Side-chain substitutions in a minibinder against FabZ

The target was the bacterial 3-hydroxyacyl-[acyl-carrier-protein] dehydratase FabZ.

Target sequence: MSEDTSPLLEADHDTIRKILPHRYPFLMIDKVRDIVPGQSAVGIKNVTVNEPHFQGHFPGHPVMPGVLMIEAMAQTGAVLIGASRGIETELMIYFTTVDKAKFRRPVVPGDVLELHVTVKRAGSRIGKFEGRAMVNGEVAAEAEFSAMVQLPKEPQAEG

Starting binder sequence: SNKEFKKFLETLKENVDLAEQQIKFVRELYSAARAGEDIVEDFALFFEFFSEEQIDKYMEVLRKAIKEVDPKQKVLRKFLEIQLRVLEEINQ

Computed backbone of the complex, before any changes:
């Protein structure tokens, strides 16, 4: 039994939905590319005018909230973990730390956001990451963060 | 071992100030250990944010549990010993 689940080198929308429980309007990444198993990945978010947070942030002046860029980095990190290990079960994500966060330019509708995430330290269920959000080669945000990832369903027949 | 692990978790909840998510995480790591996964780094990262008081109390619970666990429960014993070893290294 149990198939040899080779690591994925990329994750499209369908794969992301298998790994992450996040759904509209809080699914912050459209795909993940350049997956180096256990090391790094690049999440991609197409920033569009139709996103609901732009109604309130700010009326008449849409700017992507900086904290959502951190969230996008974390979702990219979780996909990296899941894809690296062949996990296609939805993983709950819980931040434990966010450190050294810097926001260097606004991100607006029409931007393509690249979430460059690198593993600093990792176990099987928790990791420490560096993240940089990039638009057209410019850093828009950066941070270090740690997150636990947990199965959304209670384990069956667990001792 | 299920009974002994449940007792460990209950003792942990009673003596260490841990969030529900942290208790759930320990339960999930035990499941991972039973499946043969390496959990050392997971615990190293997990304990990184603990206060000195949380570390001390957690180590007390671990030491008691290790003394009381049936020696034939090799997976559970190793699971407890890994945690204590990690905490001892942090407390240095």
């Amino acid at each position: 039994m149990s198939e040899d689940t080779s690591p994925l080198l990329e994750a499209d929308h369908d794969t992301i939905r298998k790994i992450l429980p996040h759904r509209y309007p809080f699914l912050m990444i459209d795909k993940v590319r350049d997956i180096v198993p256990g090391q790094s990945a690049v999440g991609i978010k197409n920033v569009t005018v139709n996103e609901p947070h732009f109604q309130g942030h700010f009326p008449g002046h849409p700017v992507m909230p900086g904290v959502l860029m951190i969230e996008a980095m974390a979702q990219t990190g979780a996909v990296l973990i899941g894809a690296s290990r062949g996990i296609e079960t939805e993983l709950m994500i819980y931040f434990t730390t966010v450190d050294k966060a810097k926001f260097r330019r606004p991100v607006v509708p029409g931007d393509v956001l690249e979430l460059h995430v690198t593993v600093k330290r990792a176990g099987s269920r928790i990791g420490k990451f560096e993240g940089r959000a990039m638009v057209n080669g410019e850093v828009a945000a950066e941070a270090e963060f740690s997150a636990m990832v947990q199965l959304p369903k209670e384990p069956q027949a667990e001792g | 071992s299920n009974k002994e692990f449940k007792k460990f978790l209950e003792t942990l909840k009673e003596n260490v100030d841990l969030a529900e998510q942290q208790i759930k995480f320990v339960r999930e790591l035990y499941s991972a250990a039973r499946a043969g996964e390496d959990i050392v780094e997971d615990f190293a990262l997990f304990f990184e944010f603990f206060s000195e008081e949380q570390i001390d109390k957690y180590m007390e619970v671990l030491r008691k549990a290790i003394k009381e666990v049936d020696p034939k429960q090799k997976v559970l014993r190793k699971f407890l010993e890994i945690q204590l070893r990690v905490l001892e290294e942090i407390n240095q």

All structures and outcomes below were computational predictions, and none was measured experimentally.

1. The first round changed binder Asn2 to Phe and Asp42 to Ala. Asn2 had touched target Gly159, while Asp42 had lain against Gly123 and hydrogen-bonded to the target backbone from Ser124 to Ile126. The variant was predicted to bind far more weakly than the starting baseline. It could not be placed reliably, plausibly because alanine cannot make those side-chain bonds, although Phe2 may have contributed.

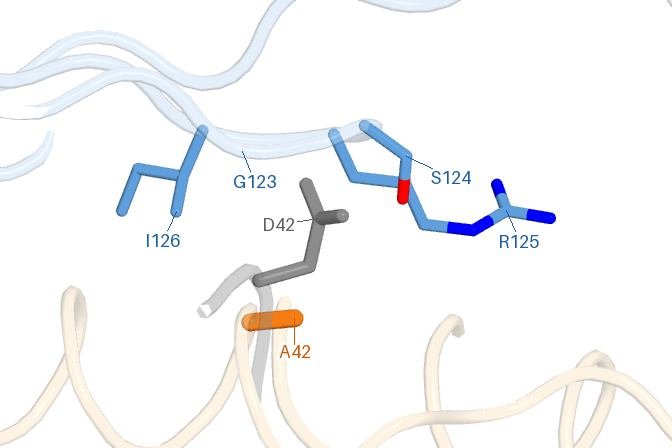
Asp42 to Ala, with the old side chain gray, the new one orange and target Gly123 to Ile126 blue. In every panel, a dashed line is a polar contact in that particular model; the text goes by what most predictions agree on, which may be fewer bonds.

2. Binder Phe25 to Glu was paired with Glu37 to Leu. Phe25 had rested on target Arg125, Ile126 and Met148, and Glu37 had formed a salt bridge with Arg125. The modelled interface deteriorated severely, leaving no dependable arrangement. Either a charge beside nonpolar residues or the missing salt bridge could have been responsible.

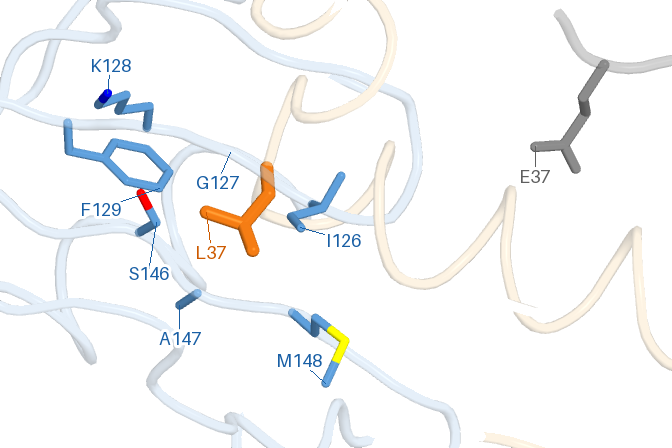
Glu37 to Leu, superimposed on the earlier pose, with target residues including Ile126, Lys128 and Met148.

3. Glu37 to Lys and Asp42 to Asn altered the binder residues that engaged target Arg125 and the surrounding backbone. Together they were predicted to weaken binding greatly. No trustworthy complex emerged. Lysine probably repelled Arg125, and neutral asparagine may have held the backbone less well than aspartate.

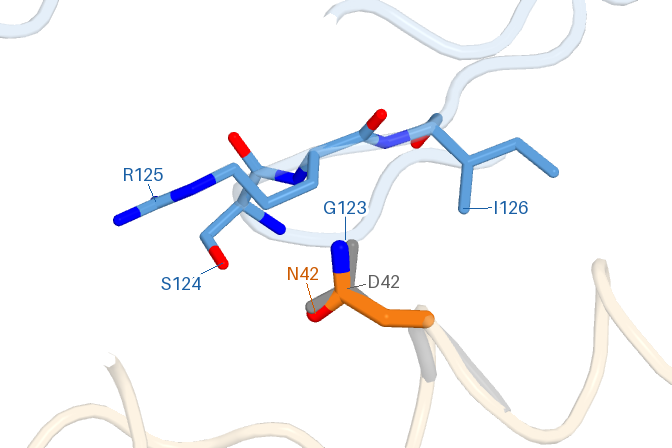
Asp42 to Asn, overlaid on the earlier pose, with target Gly123 to Ile126.

4. Glu28 to Val, in binder helix 2, replaced a residue that had only grazed target Gln150. The modelled interaction got stronger, and this variant became the baseline. Val28 settled against target Arg125, Met148 and Gln150, while the binder shifted, moving its Phe25 from target Ile126 to Tyr94 and Thr96. A compact nonpolar group apparently suited the methionine and the hydrocarbon stem of the arginine.

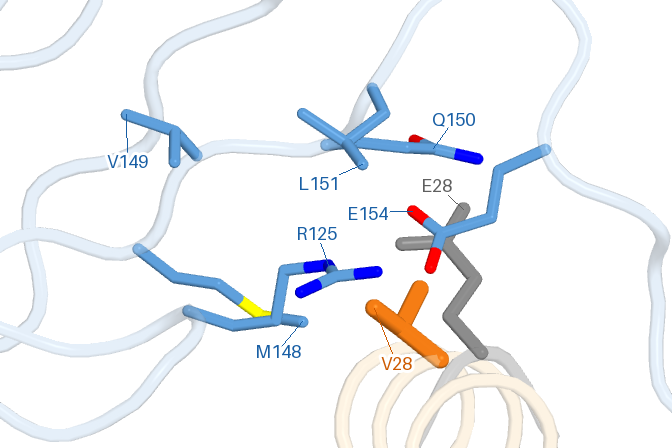
Glu28 to Val, with target residues including Arg125, Met148 and Gln150.

5. This round combined binder Arg27 to Lys with Val28 to Gly. Arg27 had lacked a lasting partner, whereas Val28 had covered target Arg125, Met148 and Gln150. The pair was expected to hurt. Lys27 stayed unengaged and Gly28 merely brushed target Arg125 and Glu154, suggesting a cost from lost packing or a less stable helix.

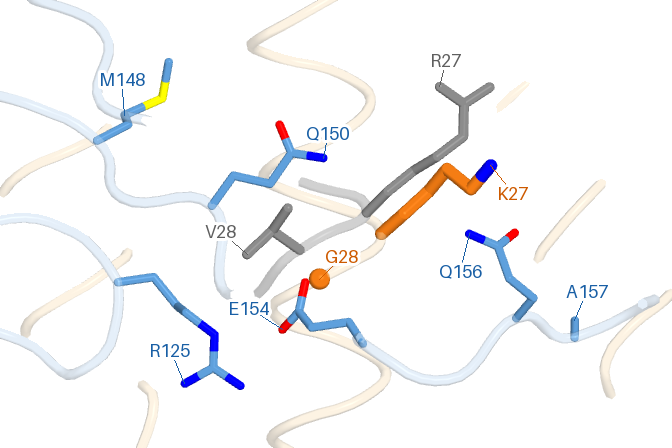
Val28 to Gly and Arg27 to Lys, with target residues including Arg125, Met148 and Gln150.

6. Leu29 to Val and Ser31 to Val both fell in binder helix 2. Leu29 had leaned on target Arg125, and Ser31 had skimmed Glu154 to Gln156. Predicted binding fell steeply. No contacts could be assigned with confidence, but valine's shorter reach at position 29, or its modest helix propensity, offered possible explanations.

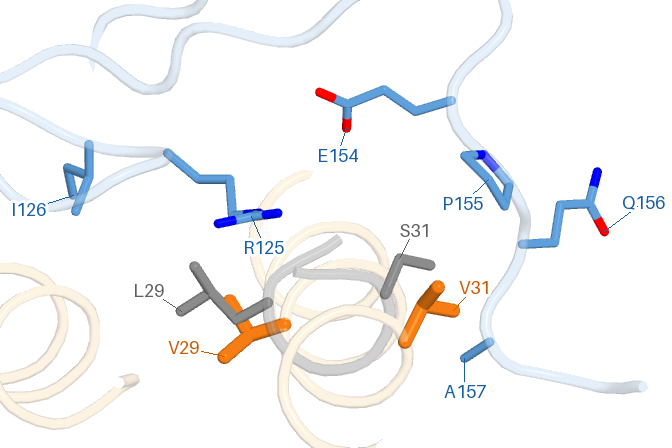
Ser31 to Val and Leu29 to Val, with target Arg125, Ile126 and Glu154 to Ala157.

7. Binder Gln21, which had contacted target Tyr94, was changed to Asn, and Ala44, at the fringe of target Arg121, to Arg. The modelled interaction was essentially unchanged. Asn21 no longer reached Tyr94 and Arg44 remained peripheral, so the Tyr94 contact seemed dispensable.

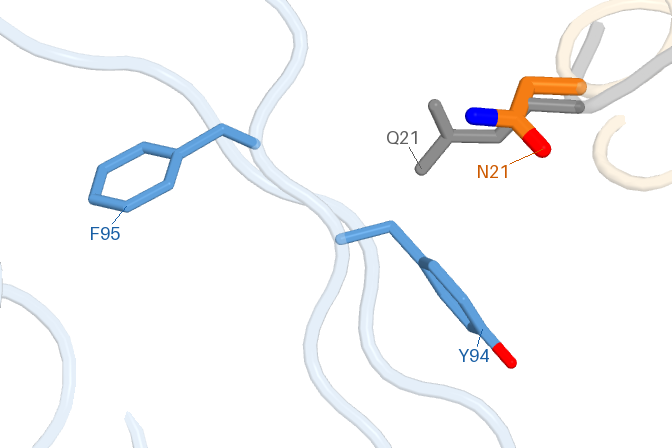
Gln21 to Asn, with target Tyr94 and Phe95.

8. Glu4 to Tyr and Arg27 to Lys involved binder residues without persistent target contacts. Predicted binding stayed about level. Tyr4 found no partner, and Lys27 met Ala157 near the end of the target chain, apparently to little effect.

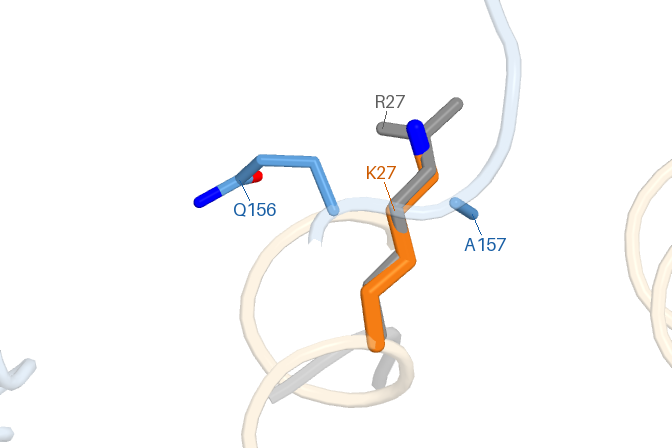
Arg27 to Lys, with target Gln156 and Ala157.

9. Binder Asn2 to Ile accompanied Val28 to Glu. In the baseline, Asn2 had touched target Glu158, and Val28 had met Arg125, Met148 and Gln150. The modelled interaction got weaker. Ile2 was disengaged, and Glu28 retained only Gln150, with a hydrogen bond that seemingly could not replace nonpolar packing, in agreement with round 4.

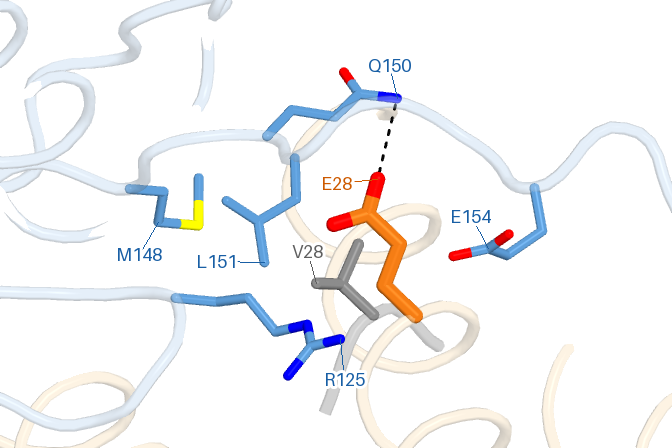
Val28 to Glu, with target residues including Arg125, Met148 and Gln150.

10. Arg27 to Lys was next tried with Asn91 to Lys, in binder helix 5. Neither original residue had consistently reached the target. The substitutions were expected to make little difference. Both lysines also stayed clear, as would fit positions outside the interface.

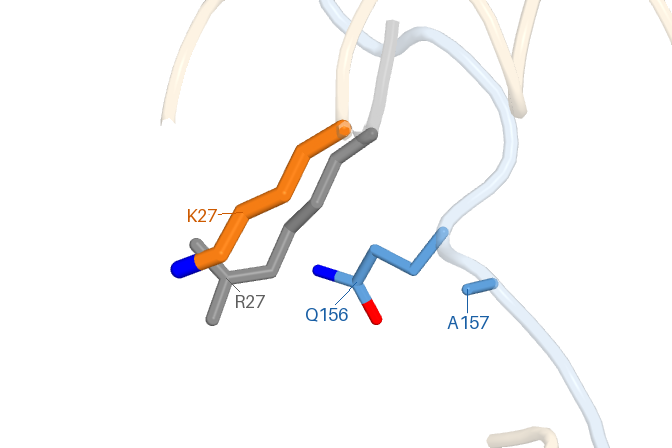
Arg27 to Lys, shown alongside target Gln156 and Ala157.

11. Leu45 to Ala shortened a side chain in binder helix 3 that had nestled among target Arg121, Ala122, Ile126, Gly127 and Lys128. This substitution alone was predicted to weaken binding drastically. The binder had no reliable placement, which suggested that leucine's nonpolar bulk anchored it on these strands.

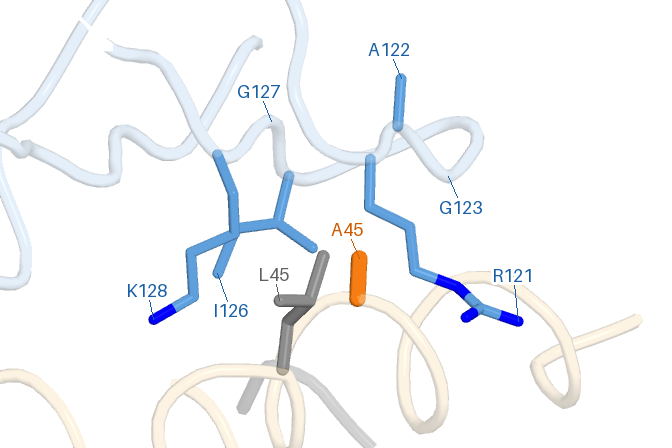
Leu45 to Ala, with target Arg121 to Gly123 and Ile126 to Lys128.

12. Ile39 to Tyr changed a binder loop residue that had lightly touched target Ser124. The modelled interface deteriorated sharply. Tyr39 made no lasting contact, binder Val28 lost target Met148, and binder Phe25 exchanged target Tyr94 and Thr96 for Arg125 and Ile126. The contacts at position 39 did not explain so large an effect, though isoleucine may have supported the loop's shape.

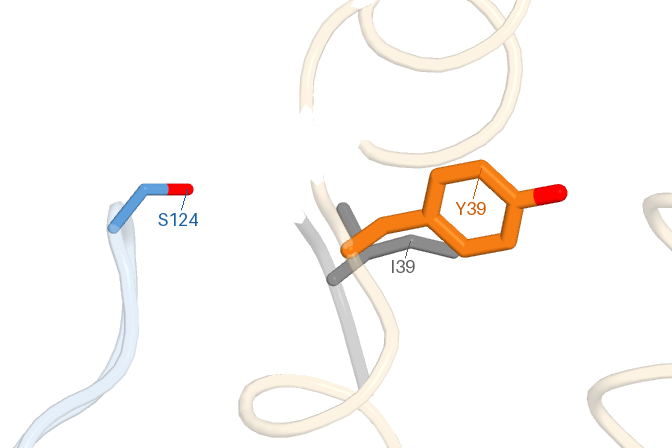
Ile39 to Tyr, with target Ser124.

13. Binder Tyr30 to Ile was combined with Leu45 to Tyr. Tyr30 had no regular target partner, while Leu45 had spanned the target strands bearing Arg121 and Ile126. The variant was predicted to bind much more weakly, and its placement was uncertain. Tyrosine may have been too large where alanine had been too small, although an effect of Ile30 could not be excluded.

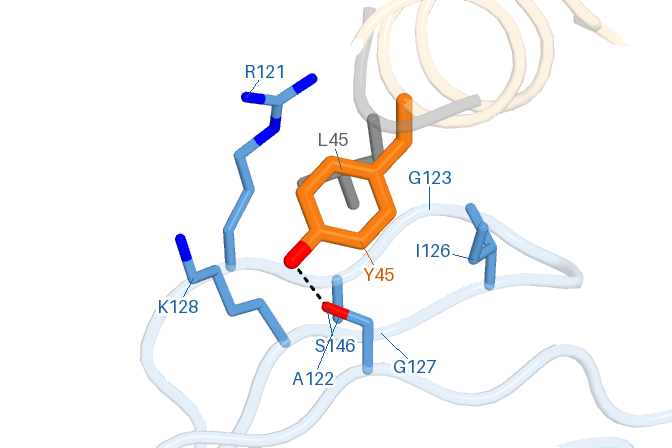
Leu45 to Tyr, with target residues including Arg121, Ile126 and Lys128.

14. Phe25 to Ala and Ala44 to Lys were introduced into the binder together. Phe25 had lain on target Tyr94, Thr96 and Met148, and Ala44 had scarcely reached Arg121. The modelled interface improved, and both substitutions entered the baseline. Ala25 kept Met148 and Lys44 remained marginal, while binder Lys24 and Ser31 gained target Met148 and Glu154, respectively. Removing the ring perhaps let helix 2 sit more comfortably, but neither substitution was tested alone.

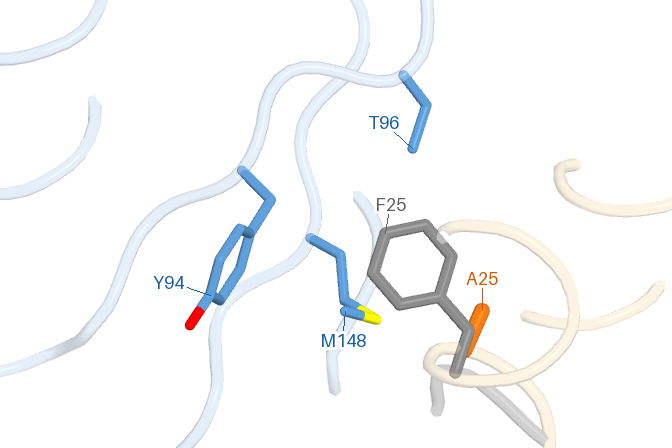
Phe25 to Ala, with target Tyr94, Thr96 and Met148.

15. Binder helix 3 received Phe46 to Leu and Phe49 to Ser. Phe46 had made glancing contact with target Ile126, and Phe49 had rested on Thr97. The variant was predicted to bind more tightly and became the baseline. Leu46 packed against Ile126, while Ser49 only skirted target Thr96 and Thr97. Binder Ser31 lost target Glu154, and binder Glu37 lost a salt bridge to target Arg85. A better fit at Ile126 or reduced aromatic bulk may have outweighed those losses.

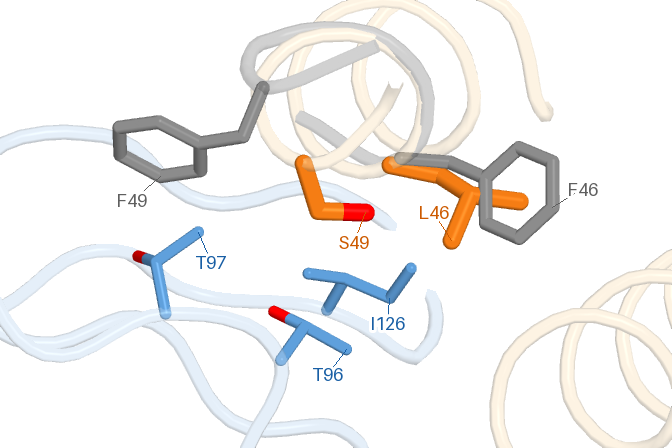
Phe49 to Ser and Phe46 to Leu, with the old binder superimposed on the new pose and target Thr96, Thr97 and Ile126 shown.

16. Binder Leu29 to Phe was paired with Asp38 to Glu. Leu29 had contacted target Arg125, and the backbone of Asp38 had hydrogen-bonded to target Ser124. The modelled interaction got far weaker. Yet Glu38 kept that bond, and Phe29 reached target Ile126 and Met148 as well as Arg125. These contacts left the decline unexplained, though crowding by the ring was conceivable.

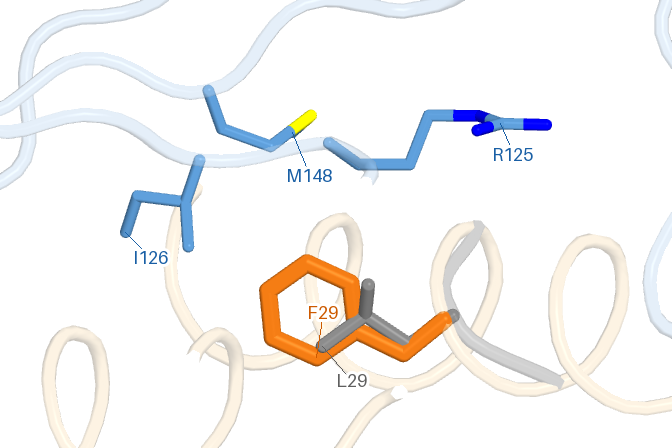
Leu29 to Phe, with target Arg125, Ile126 and Met148.

The best design overall came from round 15 and carried Phe25 to Ala, Glu28 to Val, Ala44 to Lys, Phe46 to Leu and Phe49 to Ser. It was predicted to bind far more tightly than the starting design, with a confidently modelled interface.

Final binder sequence: SNKEFKKFLETLKENVDLAEQQIKAVRVLYSAARAGEDIVEDFKLLFESFSEEQIDKYMEVLRKAIKEVDPKQKVLRKFLEIQLRVLEEINQ

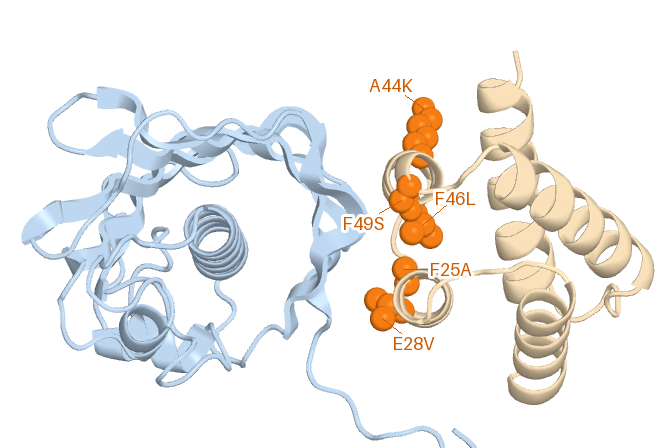
The final complex, with the target pale blue, the binder pale orange and side chains that differ from the start as orange spheres.

Taken together, the predictions favored a binder that gripped the target's Gly123 to Arg125 loop with acidic groups and covered the adjoining strands with moderately sized nonpolar ones. Binder Asp42 held the backbone of target Ser124 to Ile126, and binder Glu37 paired with target Arg125. Binder Glu41 and Glu48, which were never varied, formed salt bridges with target Arg121, the latter also with Lys128. Single substitutions gave the clearest support for binder Leu45 on the strands, Val28 beside target Met148, and Ile39 in the binder loop. Paired substitutions pointed, less directly, to leucine at binder positions 29 and 46 and small residues at 25 and 49.

The predictions disfavored shrinking Leu45, placing glutamate or glycine at position 28, and introducing aromatic rings at 29, 39 or 45. Every variant lacking the acid at 37 or 42 also fared much worse, though each carried a second substitution. Side-chain fit appeared to matter more than simply reaching additional target residues.